# Mutating a nanobody against the ADP-ribose pyrophosphatase YjhB

The target is YjhB, a NUDIX-family ADP-ribose pyrophosphatase from Oscillospiraceae.

Target sequence: MAQEKRILGAAVSIICGDDGRILLVKRCDCGKWGIPGGLMEYGETLEQTAVREAKEETGLDIAVDALCGVYSGFISRSTGNQPITASFIAHITGGELFCDHIETDELAWFGRDELPEIYSEQHKAMLHDFFDGARGVWR

Its site includes a hydrophobic patch around Val12 and Leu39, an acidic cluster around Glu56, and a polar loop from Ser76 to Asn81. The binder is a nanobody, numbered sequentially along its chain.

Starting design: QVQLQESGGGLVQAGGSLRLSCKASGIRVSKNDTTWYRQAPGKERELVALIYFDGTIYTVDSVKGRFTISRDNVQNTVYLEMNNLKPEDTAVYYCNADDSFRDAPYWGQGTQVTVSS

Modelled complex:
Amino acid sequence: MAQEKRILGAAVSIICGDDGRILLVKRCDCGKWGIPGGLMEYGETLEQTAVREAKEETGLDIAVDALCGVYSGFISRSTGNQPITASFIAHITGGELFCDHIETDELAWFGRDELPEIYSEQHKAMLHDFFDGARGVWR
Amino acid sequence: QVQLQESGGGLVQAGGSLRLSCKASGIRVSKNDTTWYRQAPGKERELVALIYFDGTIYTVDSVKGRFTISRDNVQNTVYLEMNNLKPEDTAVYYCNADDSFRDAPYWGQGTQVTVSS
Repeated sequence: MAQEKRILGAAVSIICGDDGRILLVKRCDCGKWGIPGGLMEYGETLEQTAVREAKEETGLDIAVDALCGVYSGFISRSTGNQPITASFIAHITGGELFCDHIETDELAWFGRDELPEIYSEQHKAMLHDFFDGARGVWR
Repeated sequence: QVQLQESGGGLVQAGGSLRLSCKASGIRVSKNDTTWYRQAPGKERELVALIYFDGTIYTVDSVKGRFTISRDNVQNTVYLEMNNLKPEDTAVYYCNADDSFRDAPYWGQGTQVTVSS
């Protein structure tokens, strides 16, 4: 046993605009889009993870309004680790959109019928649940 | 564009030391599990040492006590300090970064380490 498989915390934020569109981030490595977010660090709550990752990836300050769902069925093919991911619904409280061009190539707003190519089946499920009006789902 | 650049390899006498560096761009080493692998001619690539995104470290028994993995989040670089080198440590050493959230591994091109007796 050279490497221990781990269960990890993670969080994403579905950042809502005034017109019902949501903010997505385009990955530099693959050109596909995802929900801003990342892995939970020791000592954080999942809400704190979502807020920190949103600031890093988008430049925005956000406040969480609701839990859309918790998603635990994904195992990373490359690491074998299993994140348990909270998907939060959030609104902007400050900051300015800023693309760091380190991990993120582009930021843009999308509605339900405009979704771009999403890199993750789990993120697709999160977006589907959000646009269906889901609150507090578990998957 | 993600890039991992290994450096610090070379030719060294048995008992000597080297420090390998893996400088990352397009990812943050603080968000990735970073692993040093090595591959000797005619052998399969093998894990040597790993630093998880949370800073937890794993080193394989064959190099434990001789090799130390470490990370500098400000310089976005992961290191492998290799001491008391042996001819059997001769290999190409590869840096790998992998983020369980993004589910995408990245590889460097490798750096040659040659330990002469």

Every structure and outcome here is computed, not measured. Each mutant is made from, and compared with, the best design so far, called the parent.

## Ile27→Tyr + Asp103→Phe + Tyr106→Gly

Should these mutations be avoided? Together, yes: predicted binding drops sharply, and no reliable complex emerges. In the parent, CDR3's Asp103 hydrogen-bonds to the target's Ser76–Ser78 stretch, and Tyr106 to the target's Asp29. Neither replacement side chain can make such bonds, which may explain the loss. Ile27, in CDR1, only grazes the target.

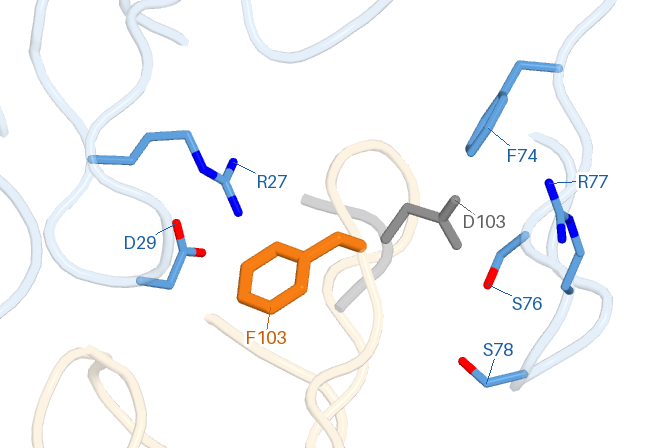
Asp103→Phe near the target's Phe74, Ser76 and Ser78, with the old side chain gray, the new one orange and target residues blue. Only one of the repeated predictions is pictured each time, with dashes for its possible hydrogen bonds; the discussion ignores those that don't recur across predictions.

## Phe53→Ser + Arg102→Tyr + Tyr106→Phe

Is this mutant a downgrade from the parent? Yes, a large predicted downgrade, with no trustworthy placement on the target. Serine removes the CDR2 ring that covers the target's Leu8 and Leu39. CDR3 also gives up Arg102's charge beside the target's Glu103, and Tyr106's hydroxyl. Any of these could matter.

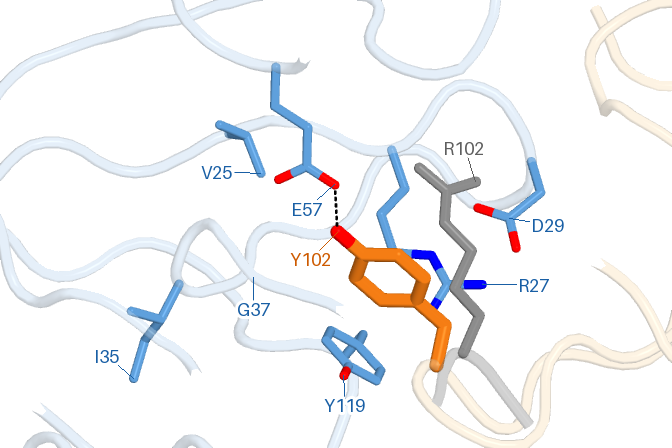
Arg102→Tyr near the target's Arg27, Asp29 and Tyr119.

## Arg28→Tyr + Ser30→Arg + Ser100→Thr

True or false: these mutations change binding very little. False; predicted binding improves, and this mutant becomes the parent. In CDR1, Tyr28 trades arginine's salt bridges for a hydrogen bond to the target's Asp100 and packing against its Ile102 and Glu103. Arg30 pairs with the target's Glu56, despite the target's Arg52 nearby, where serine made no lasting contact.

In CDR3, Thr100 keeps serine's hydrogen bonds to the target's Thr79 and Asn81 and, a methyl group larger, also packs against Leu8 and Pro83. All three changes plausibly help, but their shares cannot be separated.

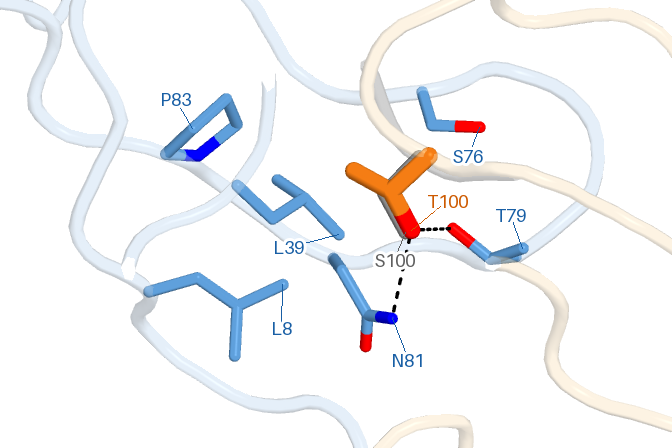
Ser100→Thr among the target's Leu8, Thr79, Asn81 and Pro83.

## Phe101→Leu + Asp103→Leu

Is this mutant a poorer binder than the parent? Yes, it is predicted to be far poorer, and its position on the target is uncertain. CDR3's Phe101 rests against the target's Val12, Gly37, Gly38, Leu39 and His123. Glycines leave room for a flat ring, which branched leucine may imitate badly. Leu103 also lacks aspartate's hydrogen-bonding oxygens.

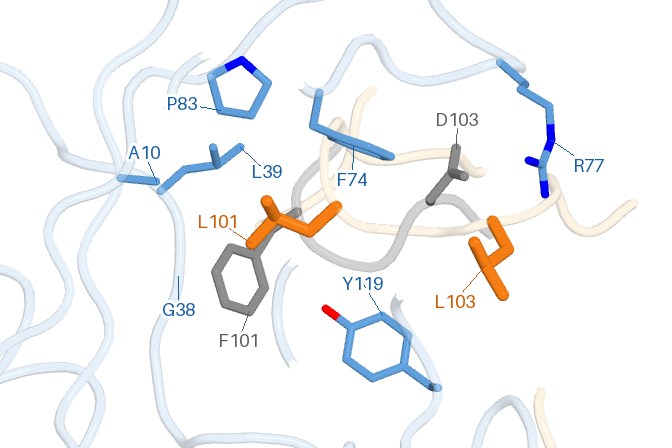
Phe101→Leu + Asp103→Leu near the target's Gly38, Leu39, Phe74 and Arg77.

## Gly26→Arg + Phe101→His + Arg102→Gly

Do these mutations improve, impair or maintain binding? They likely impair it severely, as no dependable complex is predicted. Histidine keeps a ring at 101, but a smaller, more polar one. Gly102 cannot reproduce arginine's salt bridge to the target's Asp29, and Arg26 adds bulk at CDR1's edge of the interface. The cause remains unresolved.

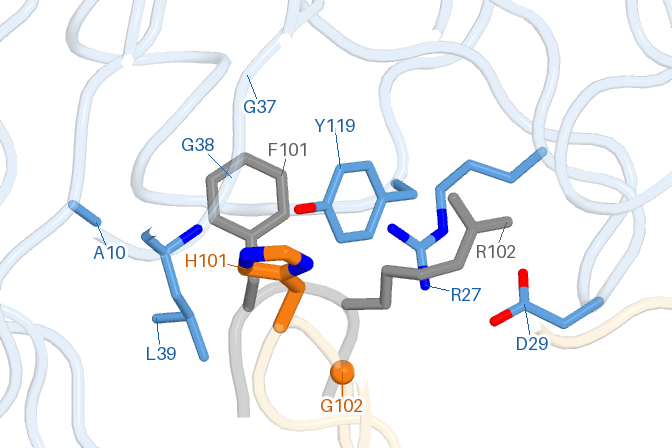
Phe101→His + Arg102→Gly near the target's Arg27, Asp29, Gly38 and Leu39.

## Leu50→Phe + Arg102→Met

Does this mutant bind less or more avidly than the parent? Less avidly, by prediction. Met102 keeps the backbone hydrogen bond and packing with the target's Arg27, but loses the contacts with its Asp29 and Glu103. In CDR2, Phe50 meets the target's Gln3 more fully than leucine does. Perhaps a positive charge at 102 suits these acidic surroundings, even beside another arginine.

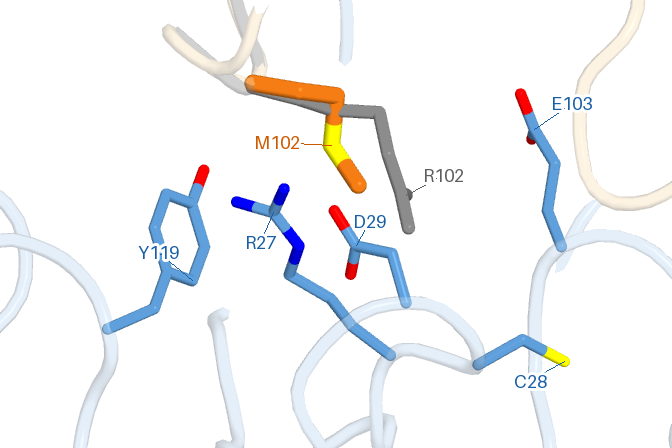
Arg102→Met near the target's Arg27, Asp29 and Glu103.

## Ile27→Arg + Leu50→Asp

Should this pair be avoided? Yes, predicted binding drops. The binder's new Arg27 forms a salt bridge with the target's Asp29, while the binder's Arg102 loses its own bridge to that residue. The newcomer also sits near the target's Arg27, so repulsion may offset the attraction. Asp50, like leucine, only brushes the target's Gln3.

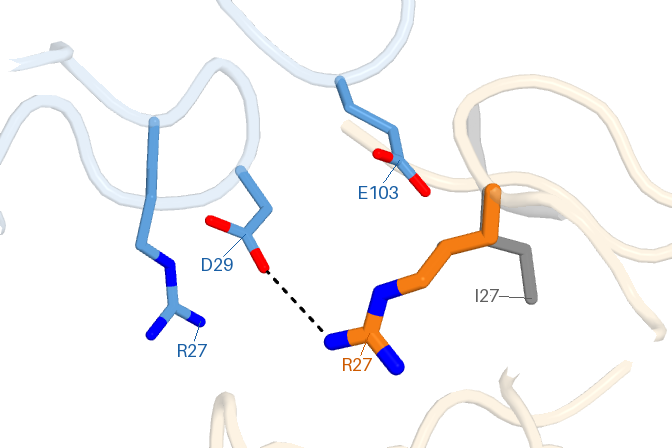
Ile27→Arg near the target's Arg27, Asp29 and Glu103.

## Gly26→Leu + Asp33→Thr + Phe53→Thr

Should we consider this mutant a downgrade? Yes, a predicted downgrade. Leu26 gains packing against the target's Ile102, and CDR1 position 33 is marginal with either residue. Thr53, however, no longer reaches the target's Leu8 and Leu39. Losing that hydrophobic cover is a plausible cause, though not an isolated one.

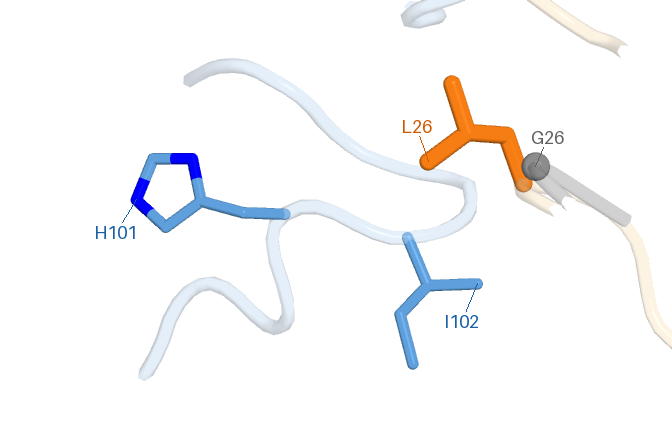
Gly26→Leu beside the target's His101 and Ile102.

## Phe53→Leu + Ala104→Phe

True or false: this pair makes little difference to binding. False; predicted binding deteriorates greatly. Leu53 holds on to the target's Leu39 but not Leu8. In CDR3, Phe104 gains a backbone hydrogen bond to the target's Ser78, with no packing for its ring. These modest contact changes do not explain so large a loss.

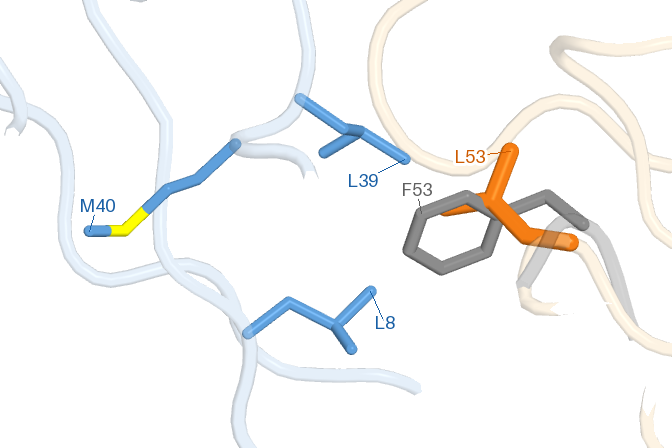
Phe53→Leu near the target's Leu8, Leu39 and Met40.

## Tyr58→Asp + Asp98→Ala

Is this mutant a poorer binder than the parent? No, it is predicted to be better, and both mutations carry forward. CDR2's Asp58 touches the target's Met1, whereas tyrosine has no stable partner in the parent. CDR3's Ala98 still packs against the target's Ser78 but gives up the hydrogen bond to it and the contact with Thr79.

Elsewhere, the binder's Asp33 and Tyr52 engage the target's Gln3, while Arg102 loses its bridge to the target's Asp29. A closer fit to the target's N-terminus may account for the gain.

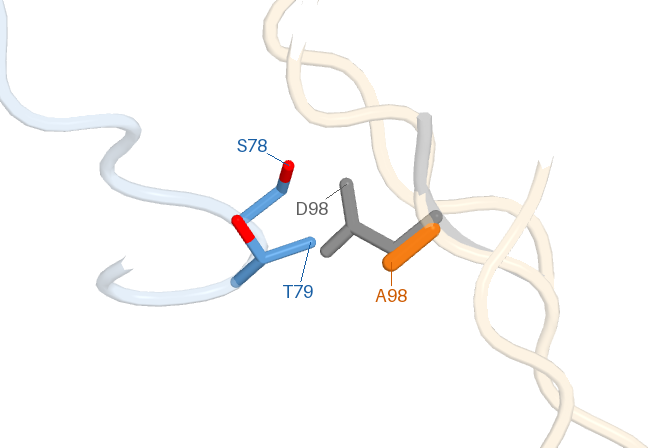
Asp98→Ala beside the target's Ser78 and Thr79.

## Thr56→Ile + Ile57→Thr

Does this CDR2 swap improve, impair or maintain binding? It likely maintains it, so the parent stays. Position 56 only skims the target's Arg6 either way, and neither residue at 57 makes lasting contact.

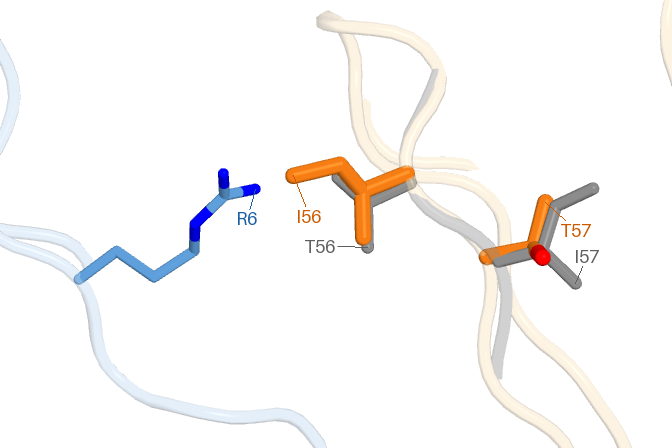
Thr56→Ile + Ile57→Thr near the target's Arg6.

## Asp99→Phe + Phe101→Ser + Asp103→Glu

Does this CDR3 mutant bind less or more avidly than the parent? Far less avidly, the prediction says. Ser101 contacts the target's Arg27 and Tyr119 but leaves the hydrophobic patch. Glu103 keeps a salt bridge to the target's Arg77, yet loses aspartate's hydrogen bonds along that loop, perhaps through its extra length. Phe99 retains a backbone bond to the target's Ser78. Ring shape at 101 and reach at 103 may both matter.

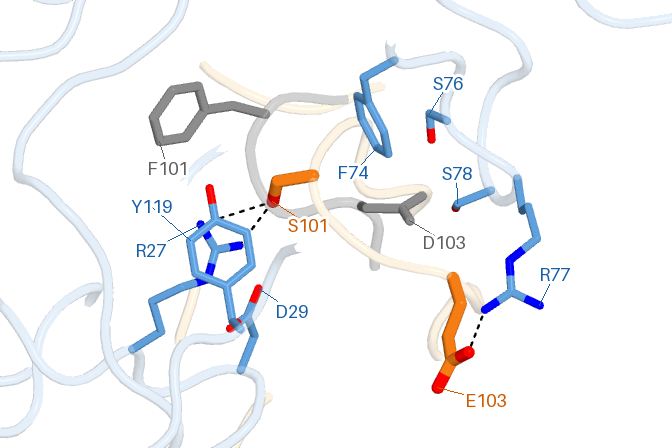
Phe101→Ser + Asp103→Glu near the target's Arg27, Ser76, Arg77 and Tyr119.

## Asp54→Gly + Ala104→Leu + Pro105→Asp

Should these mutations be avoided? Not necessarily; they are predicted to be neutral, and the parent is kept. Gly54 loses CDR2's salt bridge to the target's Arg6, while Leu104 and Asp105 preserve their predecessors' contacts with its Ser78. The binder's Phe53 leaves the target's Leu8 and picks up Met40 and Glu41. The bridge seems dispensable, or else this new packing compensates.

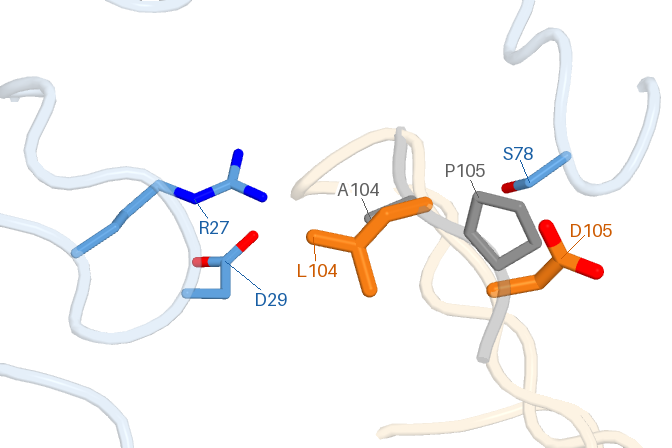
Ala104→Leu + Pro105→Asp near the target's Arg27, Asp29 and Ser78.

## Thr56→Ile + Pro105→Ser

Is this mutant a downgrade from the parent? No, it is a predicted upgrade and becomes the parent. Ile56 remains at the fringe of the target's Arg6. Ser105 touches the target's Ser78 less than proline does, but the binder's Asp103 gains hydrogen bonds to that serine as Asp99 loses its backbone bond there. Removing proline's rigid ring may let CDR3 settle better, although Ile56 could contribute too.

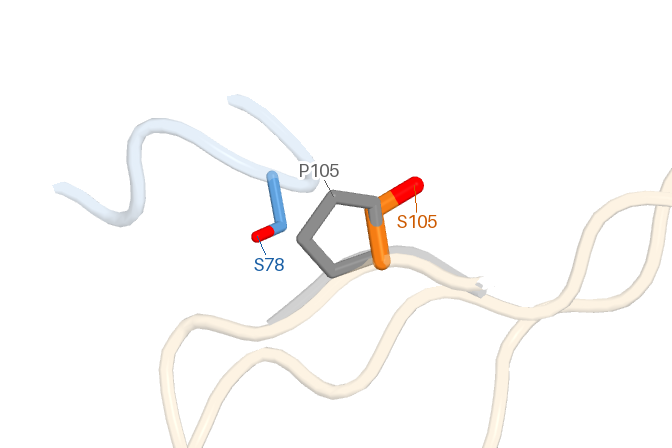
Pro105→Ser beside the target's Ser78.

## Arg30→Ser + Leu50→Gly + Asp99→Leu

True or false: these mutations leave binding almost unchanged. False; predicted binding falls steeply. Ser30 forfeits arginine's salt bridges to the target's Glu41 and Glu56. Gly50 loses contact with the target's Gln3, as do the binder's Asp33 and Tyr52. Leu99 removes a charge near the target's Glu103 and packs against its Asp29, but this evidently cannot make up for the rest.

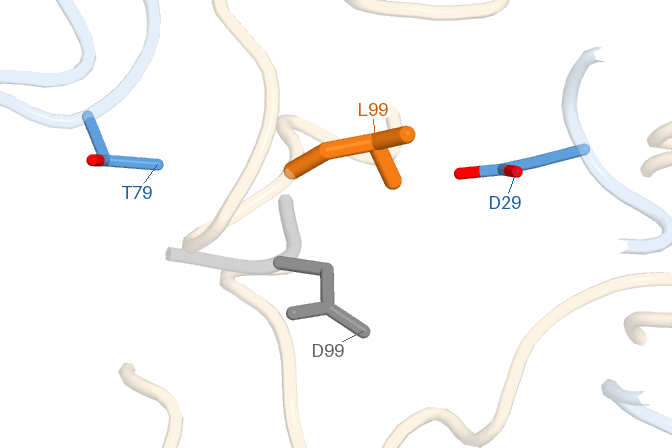
Asp99→Leu near the target's Asp29 and Thr79.

## Asp54→Glu + Thr100→Asn

Is this mutant a poorer binder than the parent? Yes, it is expected to be poorer. Glu54 keeps the salt bridge to the target's Arg6. Asn100 keeps the hydrogen bonds to the target's Thr79 and Asn81 but loses packing against Ser76 and Pro83, suggesting that compact, branched threonine fits better. The binder's Asp33 also trades its hydrogen bonds for a bridge to the target's Arg6, so the loss may be shared.

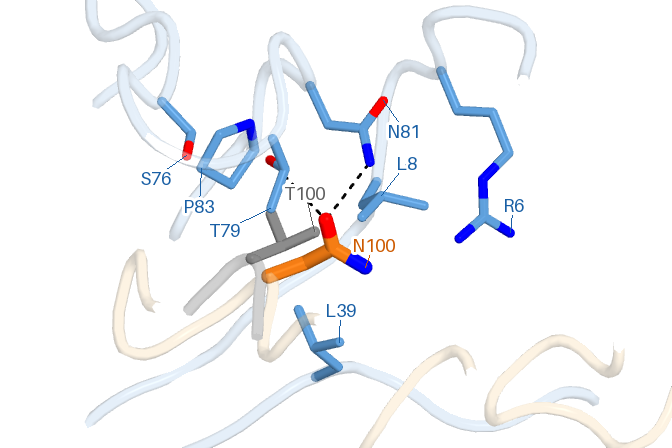
Thr100→Asn among the target's Ser76, Thr79, Asn81 and Pro83.

## Tyr28→Asn + Ile56→Val

Do these mutations improve, impair or maintain binding? They likely maintain it, and the parent stands. Asn28 hydrogen-bonds to the target's Glu103, apparently making up for tyrosine's contacts with its Asp100 and Ile102. Val56 stays as peripheral as isoleucine.

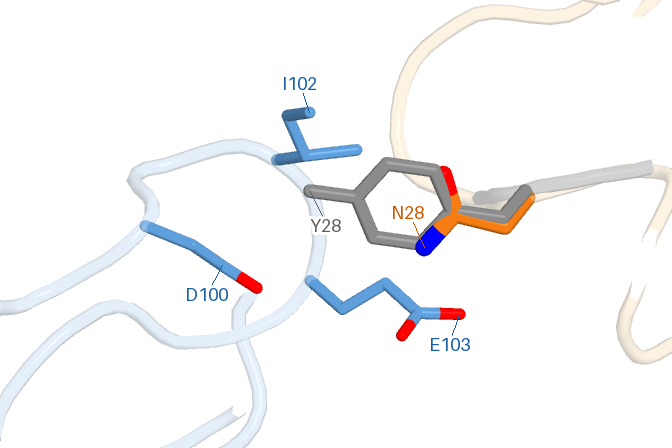
Tyr28→Asn near the target's Asp100, Ile102 and Glu103.

## The resulting design and the target's preferences

The best design carries Arg28→Tyr + Ser30→Arg + Thr56→Ile + Tyr58→Asp + Asp98→Ala + Ser100→Thr + Pro105→Ser. It is predicted to bind far better than the start, with a confidently modelled interface.

Final design: QVQLQESGGGLVQAGGSLRLSCKASGIYVRKNDTTWYRQAPGKERELVALIYFDGIIDTVDSVKGRFTISRDNVQNTVYLEMNNLKPEDTAVYYCNAADTFRDASYWGQGTQVTVSS

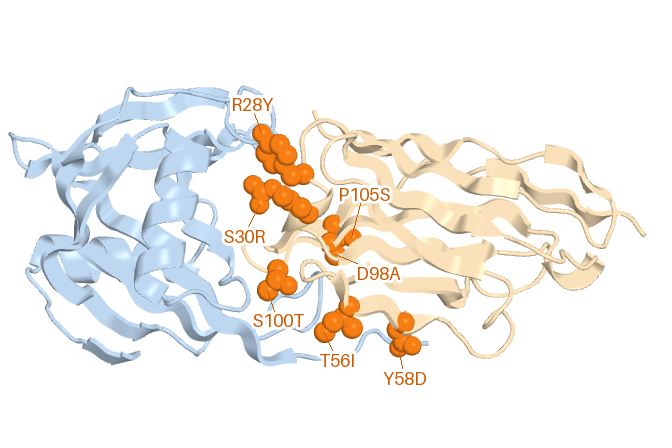
The final complex, with the target pale blue, the binder pale orange and side chains that differ from the start as orange spheres.

So what does this target want? The predictions favor a CDR3 with threonine at 100 for hydrogen bonds and packing, phenylalanine at 101 on the hydrophobic patch, arginine at 102 near the target's Glu103, and a short aspartate at 103 against its Ser76–Ser78 stretch. Tyr106 adds a hydrogen bond to the target's Asp29.

In CDR1, they favor positive side chains, Arg30 and the never-mutated Lys31, facing the acidic cluster, and a neutral hydrogen-bonding residue at 28. In CDR2, they favor Phe53 over the target's Leu39, with Leu50 and Tyr52 against its N-terminus.

Binder positions 54, 56, 57 and 105 appear more forgiving. The predictions argue against replacing Phe53, Phe101, Arg102 or Asp103: every mutant that does so fares worse, though always alongside other mutations.